The binder covers a surface of a bacterial CENP-V/GFA domain-containing protein made of strands and their neighbouring loops, a helical stretch rich in charged residues, and a largely hydrophobic helix near the C-terminus.

Target: MSRVSNMVAEFVATFPTTLRPGVLYVSGAYSTAAHLCCCGCGHEVITPLSRAQWVLTFDGTVSLRPSIGNWTLPCRSHYFIDSGSIRWARRYSEPEIEANREHDRQLLADARIDTPGGRHPLIQYCRSVWRRLRRL

Starting design, a 65-residue helical minibinder: DFSFMESYIKQNINLAETEEEFRDVLFDAFVFSVLKNGLTEKQIEEQVDSLREFIEIQLEIWRNR

All structures and outcomes here are computed, and none has been confirmed by experiment. Each candidate is compared with the working design, the best so far. Edited residues belong to the binder, and the partners they touch belong to the target.

## Candidate 1

Problem: In helix 2, F30 rests on target C126, V129 and W130, and F32 on I46 and P48. What does F30→W/F32→Y do?

Solution: By the model, binding is about as likely as before, so the starting design stays. W30 keeps the same partners, while Y32 adds target T32 and I113 without evident benefit.

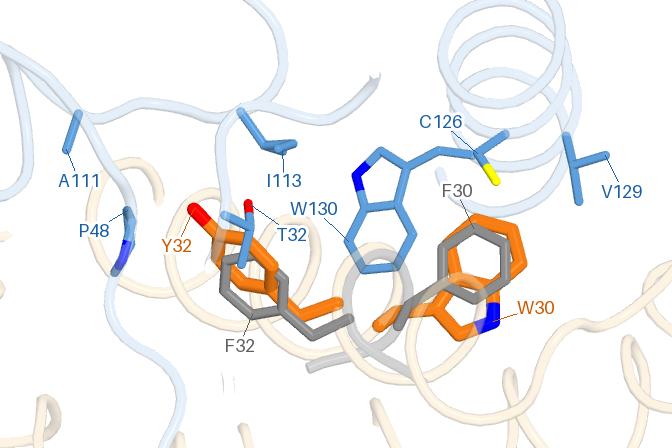
F30→W/F32→Y near target P48 and W130, with old side chains gray, new ones orange and target residues blue. In every panel, a dashed line is a polar contact in that particular model; the text follows the consensus of the predictions, so the two can differ.

## Candidate 2

Problem: Next to F32, binder S33 has no steady partner. How does F32→Y/S33→Y fare?

Solution: It is less likely to bind, by the model, which finds no reliable pose. Since Y32 is tolerated in candidate 1, bulk at position 33 is the likelier cause.

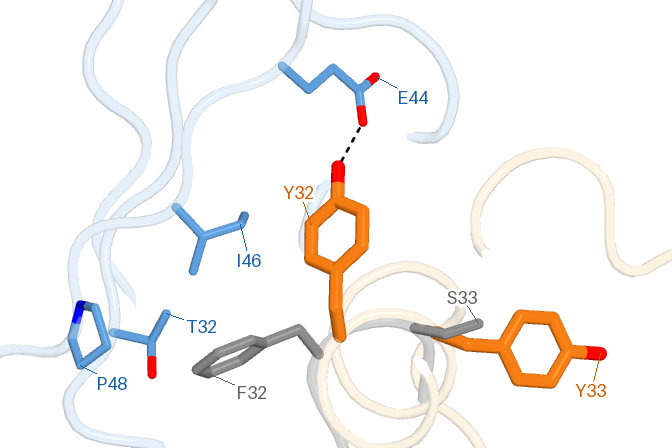
F32→Y/S33→Y near target T32, E44, I46 and P48.

## Candidate 3

Problem: K36 in helix 2 touches target F15 and L19, hydrogen-bonds to the T17 backbone and forms a salt bridge with E44. What follows from F32→Y/K36→R?

Solution: The model rates binding more likely, and both edits carry forward. Y32 adds target T32, while R36 keeps the salt bridge and bonds to both the P16 and T17 backbones. Arginine's extra hydrogen-bond donors may help, though that edit is not isolated.

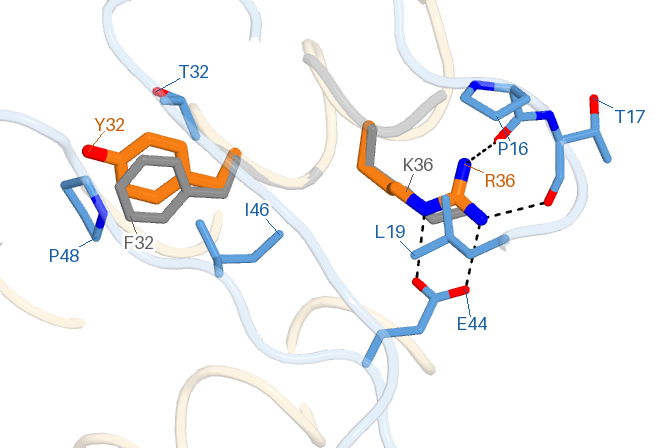
F32→Y/K36→R near target P16, T17, T32 and E44.

## Candidate 4

Problem: In helix 1, S7 hydrogen-bonds to target H43, and N12 has no steady partner. What about S7→N/N12→F?

Solution: This candidate is more likely to bind, by the model, and becomes the working design. N7 makes no lasting contact, but F12 meets target T72, L108 and A111, so burying the ring may outweigh the lost bond.

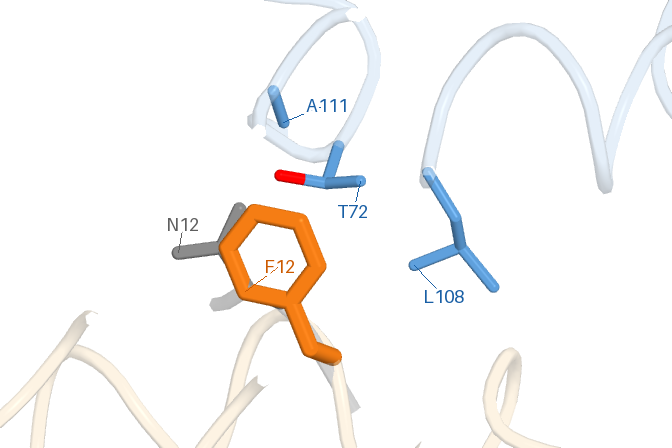
N12→F near target T72, L108 and A111, with the old binder overlaid on the new pose.

## Candidate 5

Problem: Y32 touches target I46, P48 and I113, while R36 engages P16, T17, E44 and I46. What does Y32→L/R36→K do?

Solution: Predicted binding becomes far less likely. L32 loses target P48, and K36 keeps the salt bridge but loses the P16 bond. Either loss could matter.

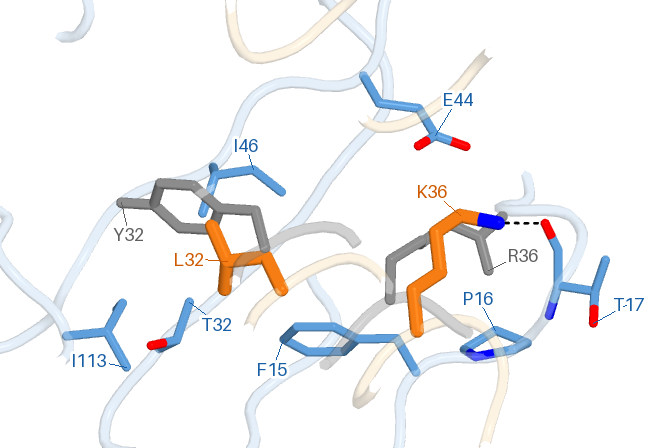
Y32→L/R36→K near target P16, T17, E44 and I46.

## Candidate 6

Problem: In helix 2, E20 forms a salt bridge with target R134, and V34 lies against L122 and C126. How does E20→V/V34→G fare?

Solution: The model finds it far less likely to bind and cannot place it reliably. Losing the charge pair may hurt, as may glycine, which removes packing and tends to destabilize helices.

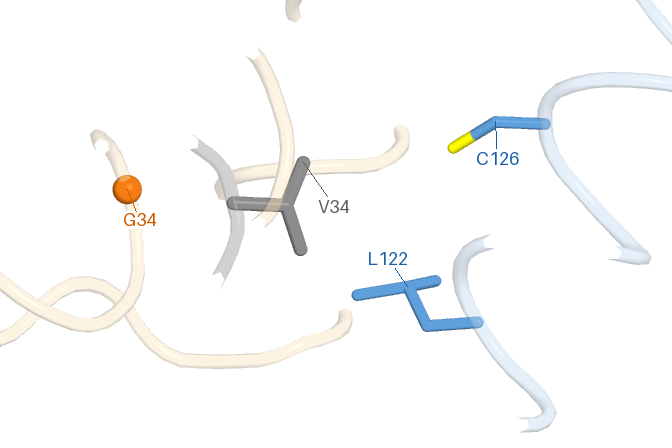
V34→G near target L122 and C126.

## Candidate 7

Problem: V31 in helix 2 touches target I113, I123 and C126, and R52 in helix 3 touches L133 and L136. What follows from V31→L/R52→I?

Solution: Binding is far less likely, by the model, with no dependable pose. Leucine may crowd valine's site, but its effect cannot be separated from that of I52.

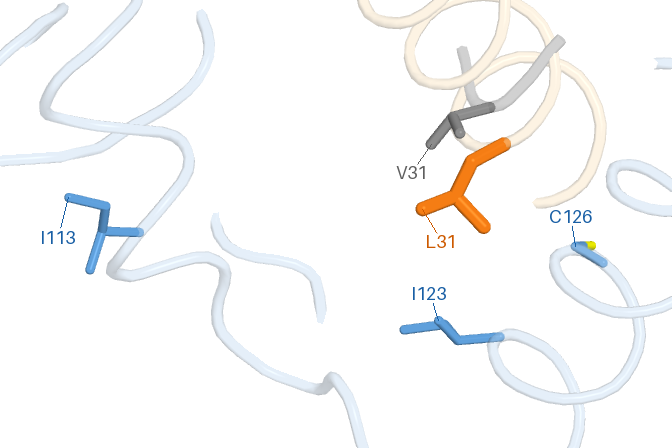
V31→L near target I113, I123 and C126.

## Candidate 8

Problem: V31 has those same partners, and loop residue L39 grazes target Y30 and L122. What about V31→W/L39→K?

Solution: The prediction makes binding far less likely. W31 reaches target P116, G117 and H120, K39 only brushes L122, and binder Y32 loses I46. The large ring may gain its contacts by displacing its neighbours.

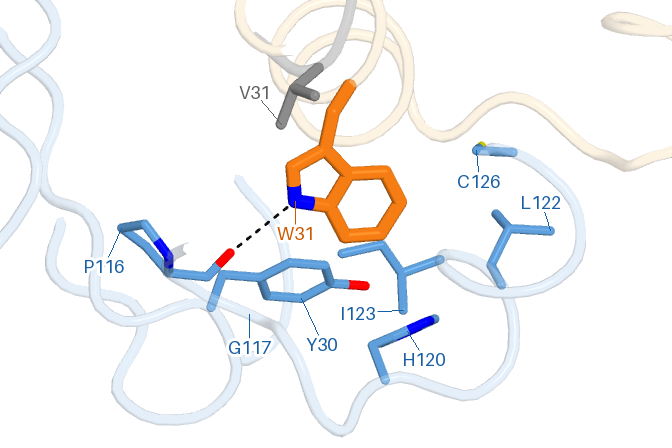
V31→W near target P116, H120, I123 and C126.

## Candidate 9

Problem: R23 in helix 2 only skims target W130. What does R23→Y do alone?

Solution: By the model, the design is far less likely to bind. Y23 meets target R134, but binder Q11, F12 and V31 lose L73, T72 and I113 respectively, suggesting an unfavorable shift across the interface.

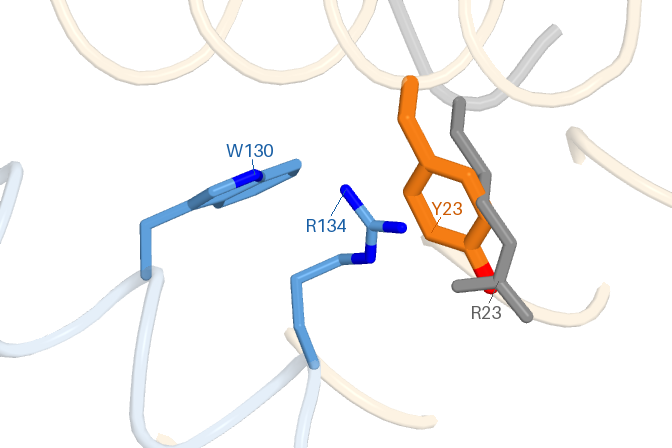
R23→Y near target W130 and R134.

## Candidate 10

Problem: N7 has no steady partner, while R36 bonds to target P16, T17 and E44. How does the reversal N7→S/R36→K fare?

Solution: It is far less likely to bind, by the model. Neither restored residue holds a steady contact, and binder V31 loses I113 and C126. Losing the arginine anchor is a plausible cause.

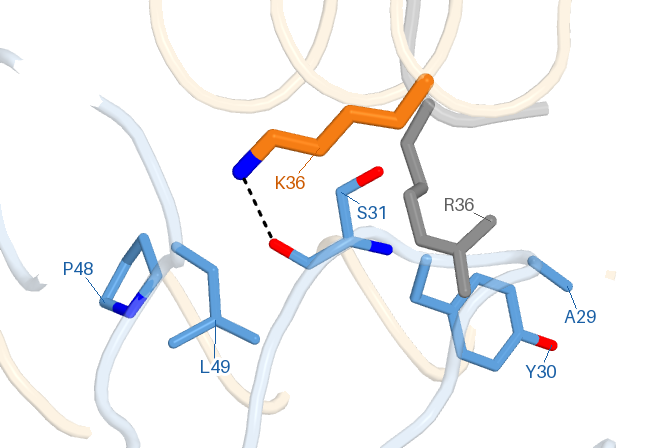
R36→K near target Y30, P48 and L49, with the old binder overlaid on the new pose.

## Candidate 11

Problem: Y8 in helix 1 grazes target A111, and I55 in helix 3 rests on W130. What follows from Y8→F/I55→M?

Solution: The model judges binding far less likely. No trustworthy pose emerges, so contacts cannot explain why these modest edits cost so much.

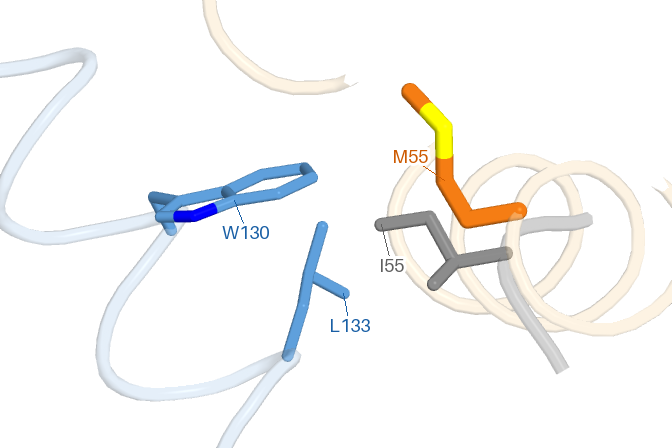
I55→M near target W130 and L133.

## Candidate 12

Problem: L35 in helix 2 leans on target P48. What does L35→M do?

Solution: The design is far more likely to bind, by the model, and the edit is kept. M35 lies against target F15, Y30 and T32, while binder Y8 and Q11 gain I46. Flexible, unbranched methionine probably fits this aromatic patch better and lets helix 1 settle on the strands.

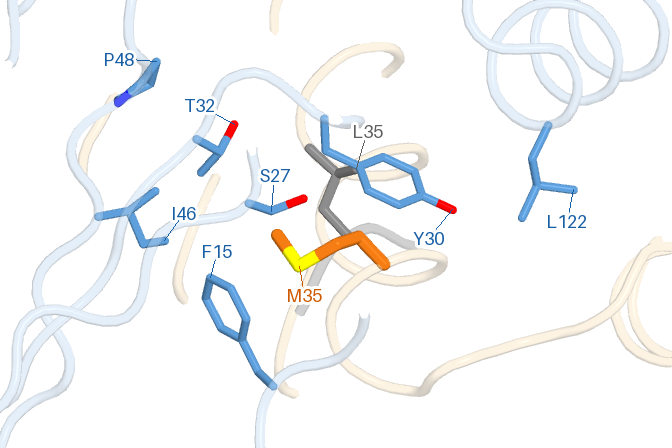
L35→M near target F15, Y30, T32 and P48.

## Candidate 13

Problem: K10 in helix 1 brushes target T72, and R36 engages F15, P16, T17, L19 and E44. What about K10→H/R36→K?

Solution: Modelled binding is far less likely. H10 bonds to the target's T72 backbone, but K36 loses T17 and L19 while keeping the salt bridge. Charge alone seems insufficient at position 36, though H10 may share the blame.

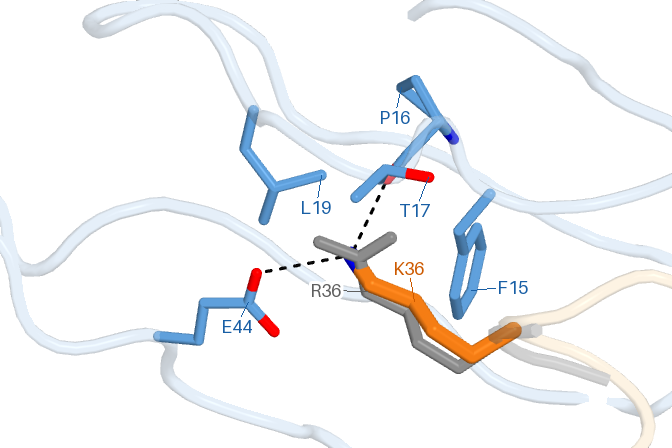
R36→K near target P16, T17, L19 and E44.

## Candidate 14

Problem: F12 now sits against target I46, P48 and W54. How does F12→Y fare?

Solution: The added hydroxyl makes binding less likely, by the model. Y12 keeps target P48 and bonds to the I46 backbone, but loses its packing against I46 and W54. This site appears to prefer a nonpolar ring.

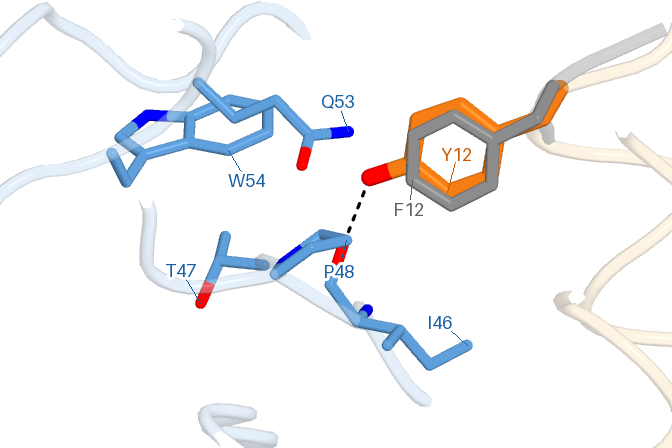
F12→Y near target I46, P48 and W54.

## Candidate 15

Problem: L39 skims target L122, and I44 in helix 3 rests on Y125. What follows from L39→M/I44→F?

Solution: By the model, this pair is far less likely to bind. The M39 backbone bonds to target Y125, and F44 reaches V129, R132 and L133. However, binder V31 loses I123 and V34 loses L122, so the added bulk may pry helix 2 away.

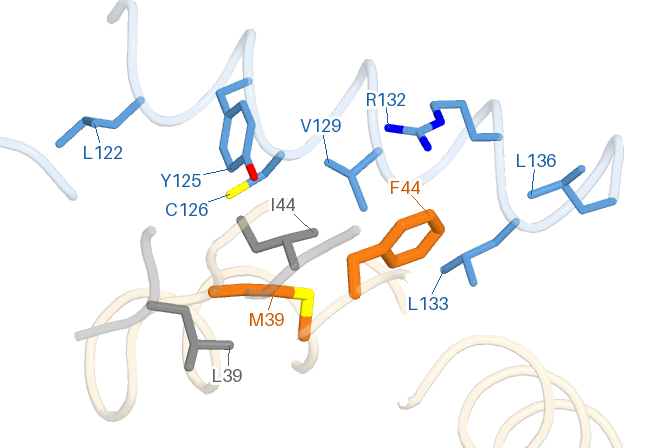
L39→M/I44→F near target Y125, V129, R132 and L133.

## Candidate 16

Problem: V31 touches target Y30, I123 and C126, and M35 touches F15, Y30 and T32. What does V31→A/M35→G do?

Solution: Binding becomes far less likely in the prediction. Both small residues scarcely reach the target, probably leaving a gap in the middle of the interface.

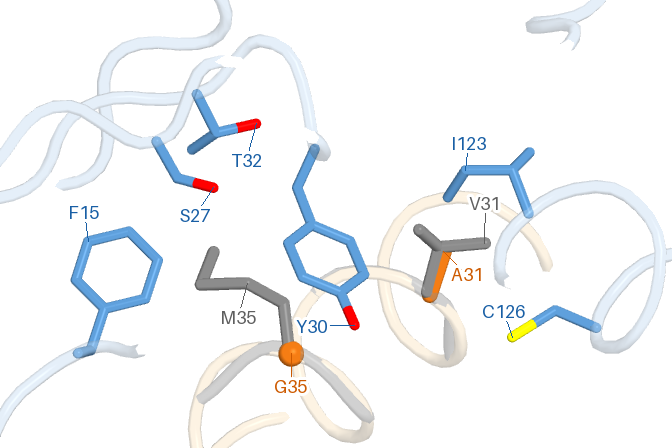
V31→A/M35→G near target F15, Y30 and I123.

## Candidate 17

Problem: R36 bonds to target P16, T17 and E44, and E41 in helix 3 lies against Y125. What about R36→Y/E41→M?

Solution: The model rates it far less likely to bind and settles on no convincing pose. Tyrosine cannot replace arginine's salt bridge, a likely reason, although M41 may contribute.

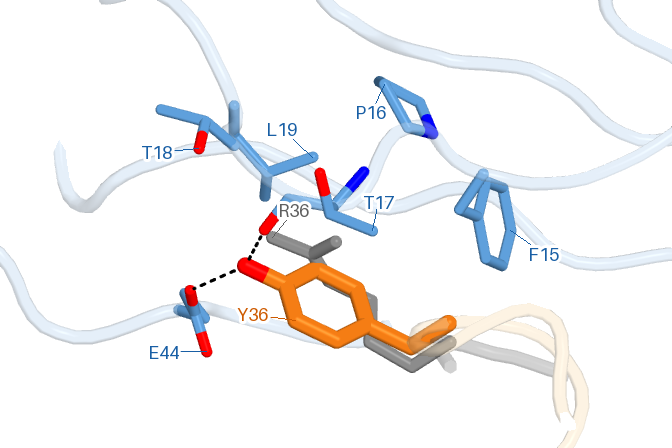
R36→Y near target P16, T17 and E44.

## Candidate 18

Problem: R23 grazes target W130 and R134, and F30 covers C126, V129 and W130. How does R23→Y/F30→W fare?

Solution: It is more likely to bind, by the model, and becomes the working design. Y23 lies against target W130 and R134, and W30 keeps phenylalanine's partners, so the rings may cooperate around W130. Neither edit brings a gain in candidates 1 or 9, suggesting that the benefit depends on their pairing or on intervening edits such as L35→M.

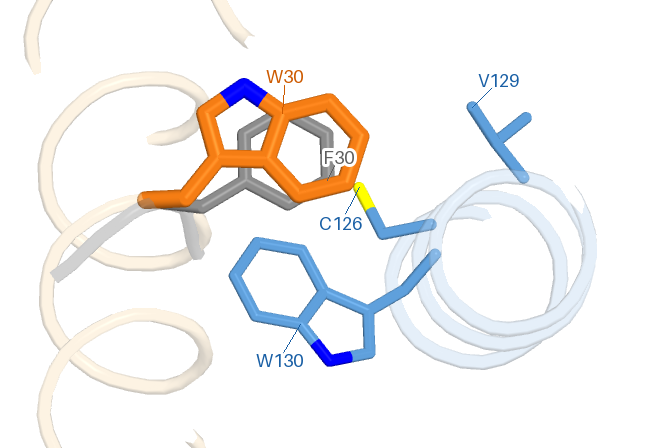
F30→W near target C126, V129 and W130.

## The resulting design

Candidate 18 is the best overall. It carries S7→N/N12→F/R23→Y/F30→W/F32→Y/L35→M/K36→R, has a confidently predicted interface, and is far more likely to bind than the start, by the model.

Final sequence: DFSFMENYIKQFINLAETEEEFYDVLFDAWVYSVMRNGLTEKQIEEQVDSLREFIEIQLEIWRNR

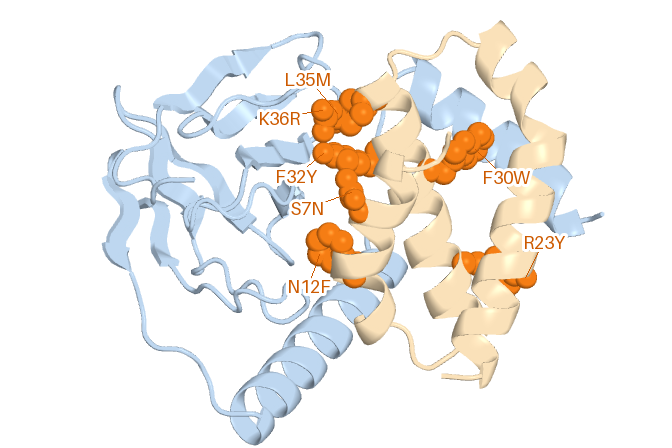
The final complex, with the target pale blue, the binder pale orange and changed side chains as orange spheres.

The predictions favor a binder whose helix 2 spans the target's strands and C-terminal helix. The clearest single-edit gain is methionine at 35, against target F15, Y30 and T32. Paired edits support arginine at 36, joining target E44 to the P16 and T17 backbones, compact valines at 31 and 34, and an aromatic ring at 32 over target I46. Binder rings at 23, 27 and 30 gather around target W130.

On one flank, the model prefers phenylalanine to tyrosine at 12, against target I46, P48 and W54. On the other, helix 3 keeps aliphatic I44 against target Y125 and I55 against W130.

The predictions argue against lysine or tyrosine at 36, enlarging or shrinking 31, glycine at 34 or 35, and large rings at 33 or 44, although each warning comes from paired edits. A new contact is best judged by what the rest of the interface gives up to make it.